Substitutions in a nanobody against a Sphaerochaeta associata protein

A helical asparagine, able to both donate and accept hydrogen bonds, stands out among the largely nonpolar residues of this site. The target is an RNA polymerase alpha subunit C-terminal domain-containing protein from Sphaerochaeta associata, and the binder is a 123-residue nanobody. All structures and outcomes here are model predictions, not experimental findings.

Target sequence: MKNSKMEQTCERGHTYEKSTDCPVCPICERMKTEGPFRAILSSPASNALESAGINNLQELANHTESEILKLHGMGPASIPKLRIALSNAGLRFRNS

Starting nanobody: QVKLEESGGGSVQAGGSLRLSCAASGHISSLRVMGWFRQVPGKEREGVARIMAIFDLAWYADSVRDRFTISQDNAKNTVYLQMNSLKLEDTAIYYCTLLNILTPPGDESYHVWGQGTQVTVSS

The two are predicted to dock like this:
């Protein structure tokens, strides 16, 4: 029986499946050159947060949904994703 | 599909410590959130702690904050719950859980659940 995929764990504990002998963890690769929001948002939305100096969920929680939605490149589809991610951290957007 | 293997439960006197482990195997997303709920028989499950893998960020229930620490192991797809200064009210069945960070943490239908491990704290 051929196993065409290999489960890999990187040095930072990220687990992913590889279908080839790629030598890099895709999660760590994104984090080195991109912030963690790029794993859950589009590039324009991730750029919007980073340009506003928002690089983690704690900083995101200091803003209202309206403020975030006004950032250039931020689309309304990103807000539900961010709301859910914040709730997993026990956080929420600031009240307006 | 994901499987969770739990270990580390048992009995301890109040003021003591235990360390729970939960190892995940199968198709494990980088967007995983792993942690524990607990349940006293006859009561609803309550969240205890969870860690969001990609943000390396933990959440704790107020009742365990400063006594429990959740951590993740870079090599093993494993999370640990270090439970210090245990109290009688910490007695419960502890269930390891896993969900996706884009899934509401309060909706139990989205969680993968471990089998549970008994923690008993005695005076």
């Amino acid at each position: 029986m051929k196993n065409s995929k290999m489960e890999q764990t990187c040095e930072r504990g990220h687990t992913y499946e590889k279908s080839t002998d790629c030598p890099v963890c895709p999660i760590c690769e994104r984090m080195k050159t991109e912030g963690p929001f790029r794993a859950i948002l589009s590039s324009p939305a991730s750029n919007a947060l980073e340009s506003a100096g928002i690089n983690n969920l704690q900083e995101l929680a200091n803003h209202t949904e309206s403020e975030i939605l006004k950032l250039h490149g931020m689309g309304p589809a990103s807000i539900p994703k961010l709301r859910i991610a914040l709730s997993n951290a026990g956080l929420r957007f600031r009240n307006s | 599909q994901v499987k969770l293997e739990e270990s580390g439960g048992g009995s301890v006197q109040a003021g003591g410590s235990l360390r729970l482990s939960c190892a995940a195997s199968g198709h494990i997303s980088s967007l995983r959130v792993m942690g524990w709920f607990r349940q006293v028989p006859g009561k609803e499950r309550e969240g205890v702690a969870r860690i969001m893998a990609i943000f390396d960020l933990a959440w704790y229930a107020d009742s365990v904050r400063d006594r429990f620490t959740i951590s993740q192991d870079n090599a093993k797809n494993t999370v640990y719950l270090q439970m210090n200064s245990l109290k009688l009210e910490d007695t419960a069945i502890y269930y390891c859980t896993l969900l996706n960070i884009l899934t509401p943490p309060g909706d139990e239908s989205y969680h993968v659940w471990g089998q549970g491990t008994q923690v008993t704290v005695s005076s």

Numbering is sequential along each chain, without an antibody scheme. The asparagine is target N88, which binder CDR2 and CDR3 both contact, while CDR1 lies against target A39 and I40. Each trial makes substitutions in the reference, the best binder so far, and is compared with it.

1. R32D+L102A is expected to reduce affinity sharply. Binder L102 in CDR3 rests against target I40 and K81, whereas R32 in CDR1 has no stable contact. The variant cannot be placed with confidence. Lost leucine packing is a plausible cause, but the charge reversal may also contribute.

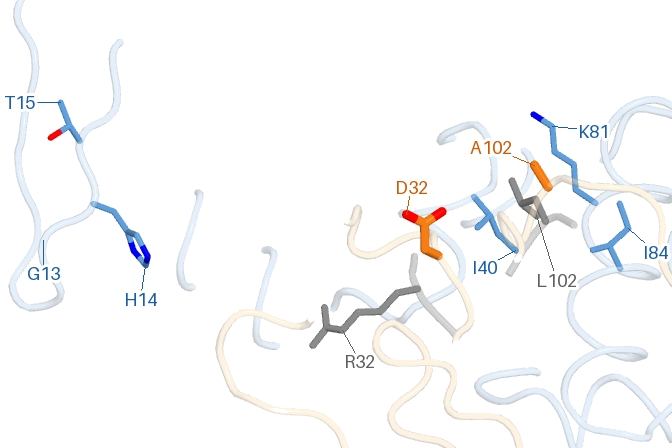
R32D+L102A near target H14, I40 and K81, with old side chains gray, new ones orange and target residues blue. Each close-up shows one of several predicted models, with close polar atoms joined by dashes; the text goes by what most predictions agree on, which may be fewer bonds.

2. Y110A comes out ahead in the prediction and becomes the reference. Neither tyrosine nor alanine at this CDR3 position touches the target steadily. The binder shifts its pose, so the effect may be indirect, but the contacts do not explain it.

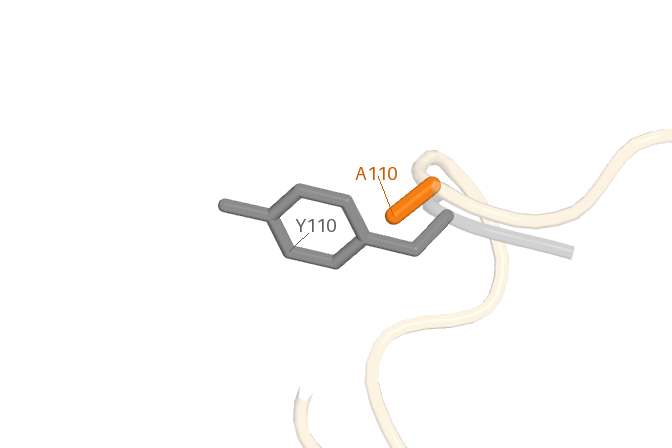
Y110A, with no target residue close enough to draw.

3. With N100D in CDR3, predicted affinity falls. Both side chains only graze target N88. They are similar in shape, so the added negative charge may be responsible, although no contact change shows how.

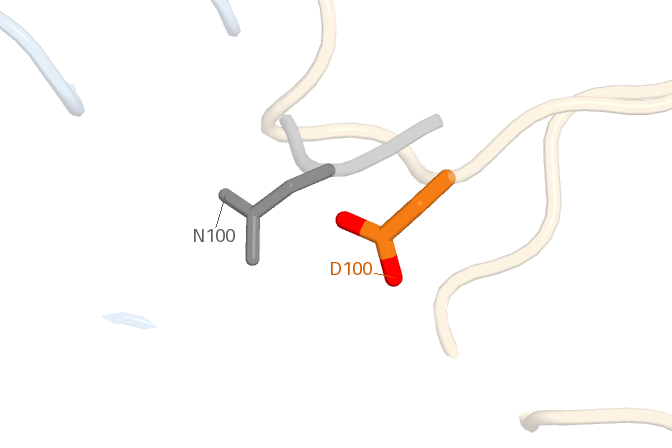
N100D, with no target residue near enough to show.

4. S30L+M52I+T103V is predicted to bind more tightly and is carried forward. In CDR1, L30 reaches target H14, I27 and A39, where serine had no stable contact. In CDR2, I52 retains methionine's packing against target N88 and A89, and CDR3 V103 keeps the backbone hydrogen bond to N88. Binder F55 picks up target N56 and framework N74 meets target R12, while binder I54 leaves target A39. Added nonpolar contact may help, but no substitution can be credited alone.

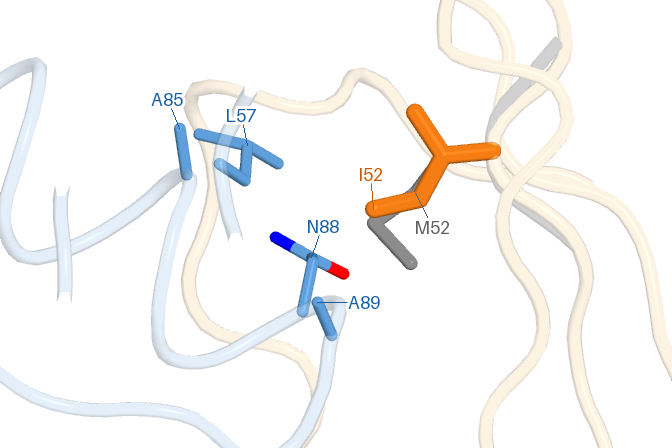
M52I beside target L57, A85, N88 and A89.

5. I54R+F55Y, both in CDR2, is computed to be strongly unfavorable. In the reference, I54 touches target P36, and F55 nestles among target P36, F37, N56 and L57. The variant has no reliable pose. A charge and a hydroxyl probably suit this largely nonpolar patch poorly, though their effects cannot be separated.

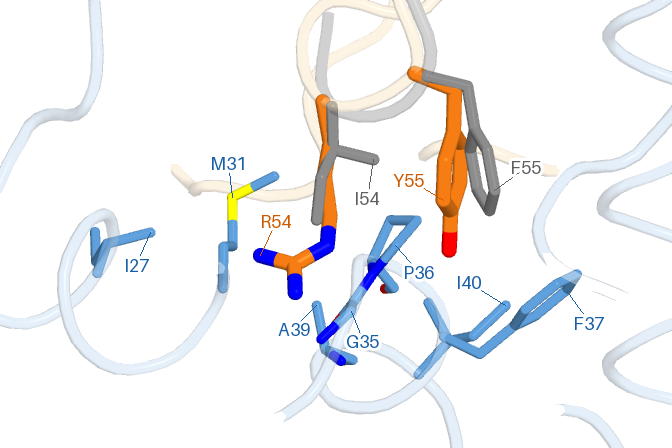
I54R+F55Y on the earlier pose, near target P36, F37 and I40.

6. Predicted affinity falls steeply with F55L. Leucine keeps target P36 and L57 but misses F37 and N56. Binder L30, I54 and L57 also lose contacts, with target I27, P36 and L57 respectively. Hydrophobicity alone seems insufficient, and the broad ring may help seat its neighbors.

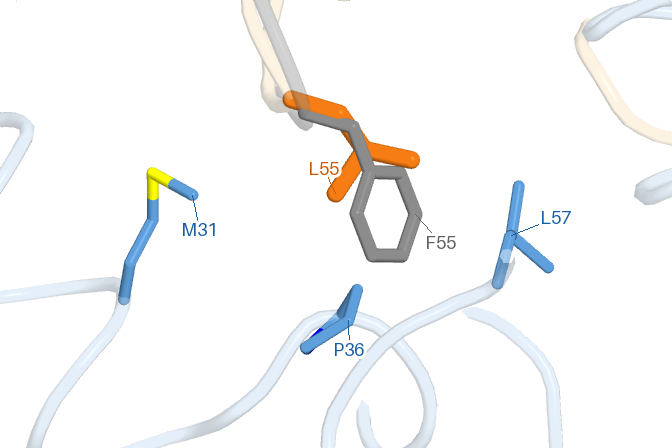
F55L with target M31, P36 and L57.

7. L30F+L102H comes out behind in the prediction. F30 retains target H14, I27 and A39, and H102 retains target I40 and K81. Binder V33 gains target N88, while F55 loses target N56. A polar imidazole may suit the isoleucine and the lysine's carbon chain less well than leucine does, but the bulkier F30 could also be responsible.

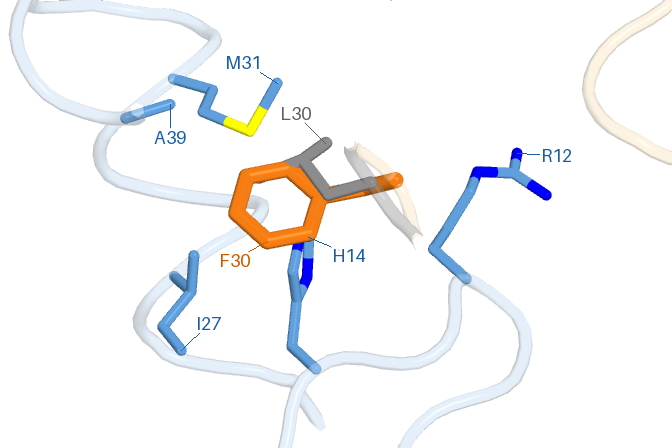
L30F with target H14, I27 and A39.

8. L30S+R32K+V103I leaves predicted affinity about the same, and the reference stands. Serine gives up the packing against target H14, I27 and A39. Lysine loses the hydrogen bond that binder R32 now makes to the backbone of target G13. I103 preserves the backbone bond to target N88. These CDR1 contacts appear dispensable, unless the isoleucine offsets their loss.

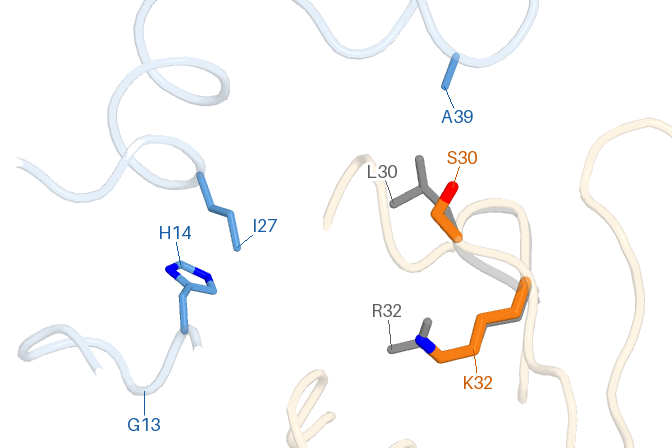
L30S+R32K near target G13, H14, I27 and A39.

9. F55I is predicted to bind much more weakly. The pose shifts, and isoleucine touches target G35 and P36, losing F37, N56 and L57. Binder L30, I54 and L57 shed the same contacts as in trial 6. A branched aliphatic side chain again seems a poor replacement for the flat ring.

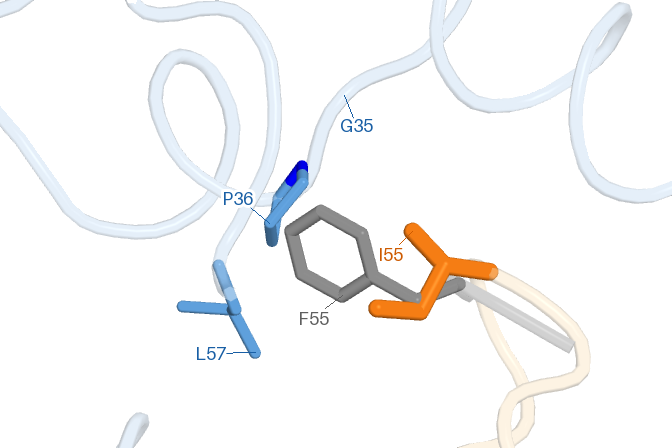
F55I with target G35, P36 and L57.

10. H27F+L30F+F55I falls far behind in the prediction. In CDR1, H27 only brushed target E7, and neither new phenylalanine holds a contact, so the packing of L30 is lost. I55 reaches only target P36 and L57. Binder L57 leaves target L57 and Q58, and binder N74 leaves target R12. Given trial 9, F55I may suffice to explain the result.

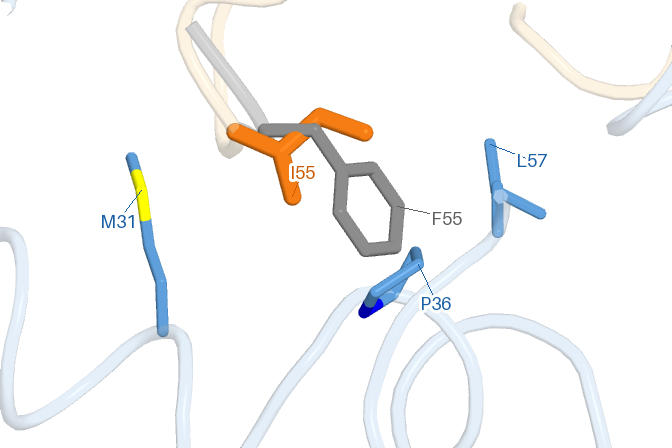
F55I near target M31, P36 and L57.

11. G26D+N100H+L102P is expected to reduce affinity greatly. Binder G26 in CDR1 and N100 make only glancing contacts, with target E7 and N88 respectively, while L102 covers target I40 and K81. No dependable pose emerges. Proline could remove that packing and distort the loop that bonds to N88, although the other substitutions may share the cost.

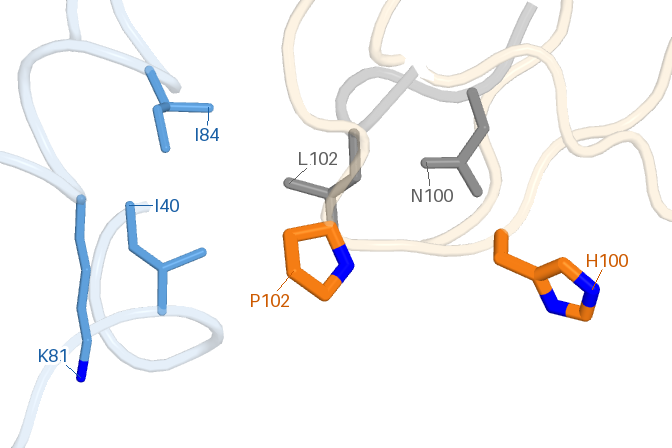
N100H+L102P near target I40, K81 and I84.

12. F55M+W59P in CDR2 is computed to be highly unfavorable. Methionine, like leucine, holds target P36 and L57 without F37 or N56. Proline keeps tryptophan's contact with target A89 but not G90, and binder L57 loses target Q58. Removing the F55 ring is a likely cause, and proline may also disturb the strand.

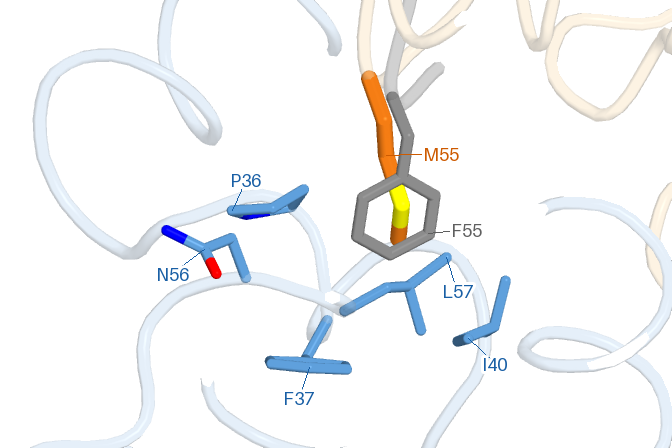
F55M with target P36, F37, N56 and L57.

13. For R50K+W59Y+L102A, predicted affinity drops sharply. In the reference, CDR2 R50 lies against target N88 and hydrogen-bonds to the backbone of S87 and N88. Binder W59 covers target A89 and G90, and L102 covers target I40 and K81. The variant's placement is uncertain. L102A is shared with trial 1, which suggests a role for the leucine without isolating it.

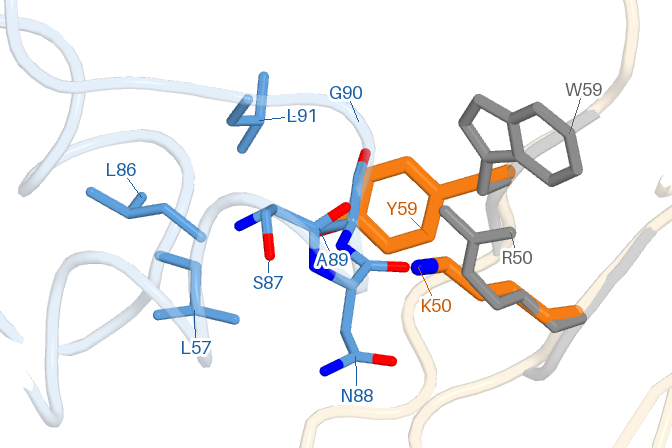
R50K+W59Y on the earlier pose, near target S87, N88, A89 and G90.

14. L31K+L99H is expected to enhance affinity and becomes the reference. In CDR3, H99 forms a hydrogen bond to target N88, which leucine scarcely touched. In CDR1, K31 contacts target I40 as well as leucine's partner A39, presumably through its long carbon chain. Binder W59 loses target G90. A polar partner suits the asparagine, but either substitution could supply the gain.

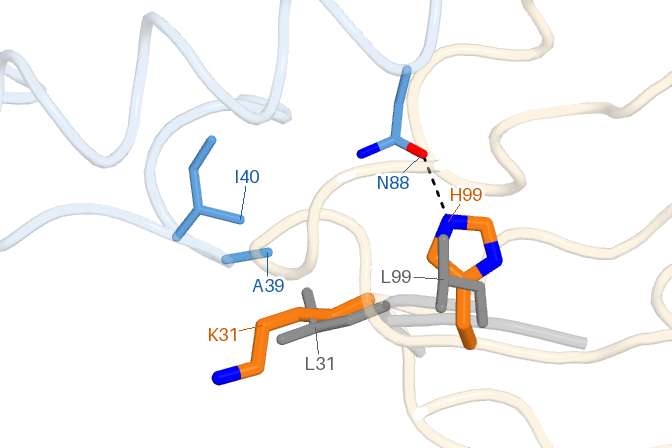
L31K+L99H with target A39, I40 and N88.

15. I52Q+L57E+P105G is predicted to bind far more weakly. Q52 gains a hydrogen bond to the backbone of target A85 and keeps N88, but loses A89. In CDR2, E57 keeps target L57 while losing Q58 and A89. In CDR3, G105 trades proline's packing on target S87 and N88 for a backbone bond to N88. Binder F55 and I101 lose target N56 and A85 respectively. The new bonds apparently cannot offset lost packing and perhaps a looser loop.

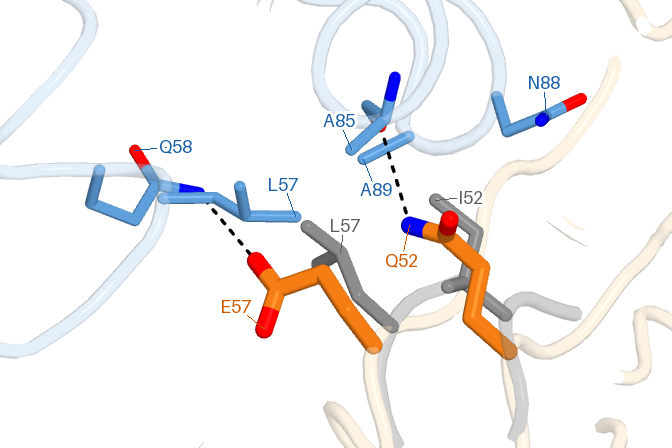
I52Q+L57E near target L57, Q58, A85, N88 and A89.

16. I52V+F55P comes out far behind in the prediction. Valine retains target N88 and A89, but proline keeps only target L57, and the pose shifts. Binder K31 loses target I40, V33 gains target N88, and W59 moves from target A89 to G90. Loss of the ring is the likelier cause, in line with the other F55 variants.

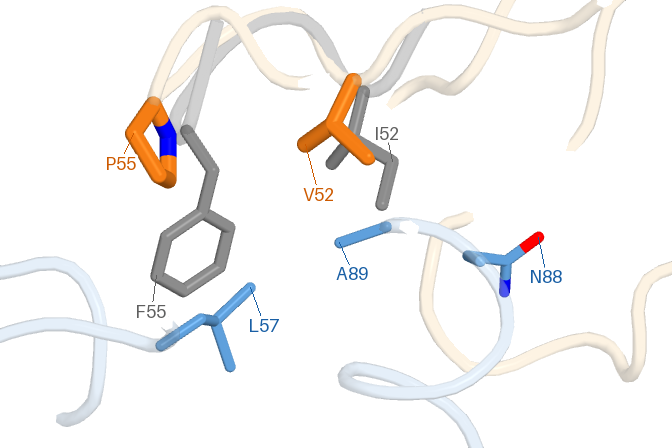
I52V+F55P with target L57, N88 and A89.

17. L57T+P104E is computed to be roughly neutral and is not kept. Threonine gives up target L57 and Q58 and only skims A89. In CDR3, E104 exchanges proline's packing on target I84 for a hydrogen bond to S87, and binder W59 regains target G90. Either both positions are tolerant or their effects cancel.

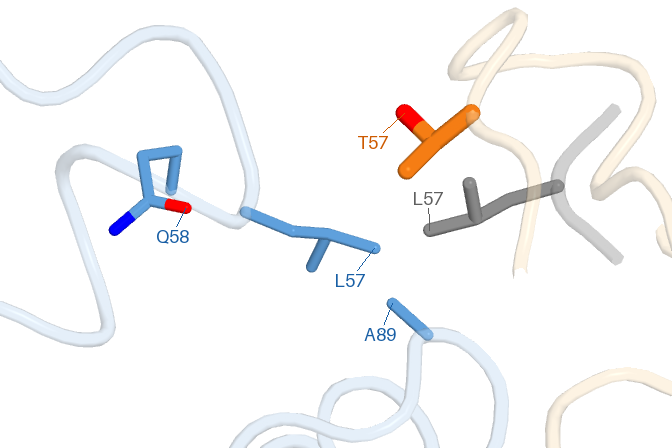
L57T beside target L57, Q58 and A89.

18. Predicted affinity hardly moves with W59I, so the reference stays. Isoleucine contacts target A89 as tryptophan does. Binder I54 and I101 gain packing on target A39 and N88 respectively, while R50 loses its packing on N88 and binder L57 leaves target L57. A large ring seems unnecessary here.

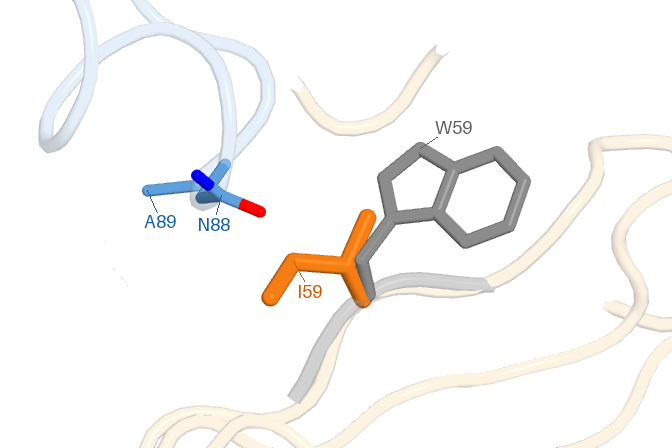
W59I with target N88 and A89.

19. R50K+L102I is expected to reduce affinity. Lysine still lies against target N88 but lacks arginine's hydrogen bonds to the backbone of S87 and N88, whereas I102 preserves contact with target I40 and K81. The lost bonds are the likelier cause, since a guanidinium can bridge neighboring carbonyls more readily than an amine. The altered branching of I102 may also count.

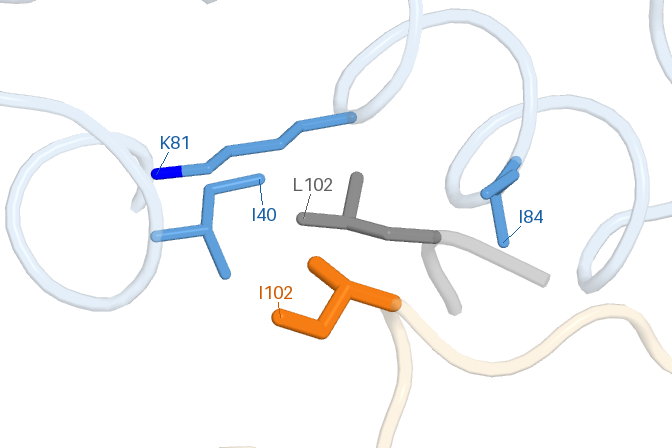
L102I with target I40, K81 and I84.

The best design overall comes from trial 14 and carries S30L+L31K+M52I+L99H+T103V+Y110A. It is predicted to bind much more tightly than the start, with a confidently modelled interface.

Final nanobody: QVKLEESGGGSVQAGGSLRLSCAASGHISLKRVMGWFRQVPGKEREGVARIIAIFDLAWYADSVRDRFTISQDNAKNTVYLQMNSLKLEDTAIYYCTLHNILVPPGDESAHVWGQGTQVTVSS

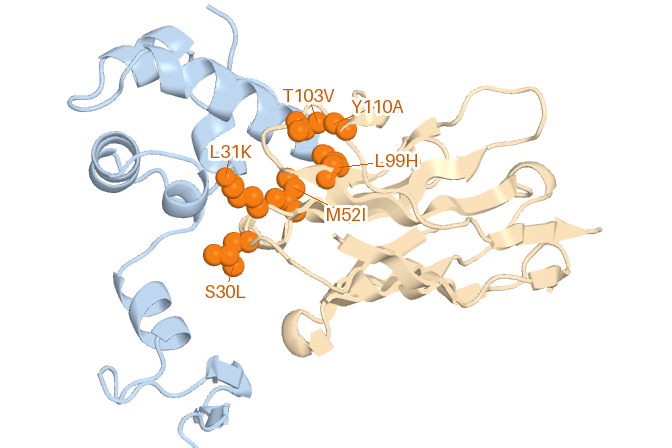
The final complex, with the target pale blue, the binder pale orange and side chains that differ from the start as orange spheres.

The predictions favor a binder that surrounds target N88 with hydrogen-bond partners and covers the nonpolar surface nearby. The clearest preference is for phenylalanine at binder position 55, against target P36, F37, N56 and L57. Around N88, the favored arrangement has arginine at binder 50, histidine at 99 and backbone bonds from 101 and 103, flanked by nonpolar I52 and P105. Leucine is favored at binder 102, against target I40 and K81, and lysine is accommodated at 31, against target A39 and I40. Evidence for these latter choices comes from contacts and combined substitutions. Binder positions 30, 57, 59 and 104 appear more permissive, and alanine is preferred to tyrosine at 110.

The predictions argue against aliphatic replacements for F55 and against aspartate at 100. Less conclusively, they disfavor shortening L102, exchanging R50 for lysine, and adding polar groups at the expense of CDR2 packing.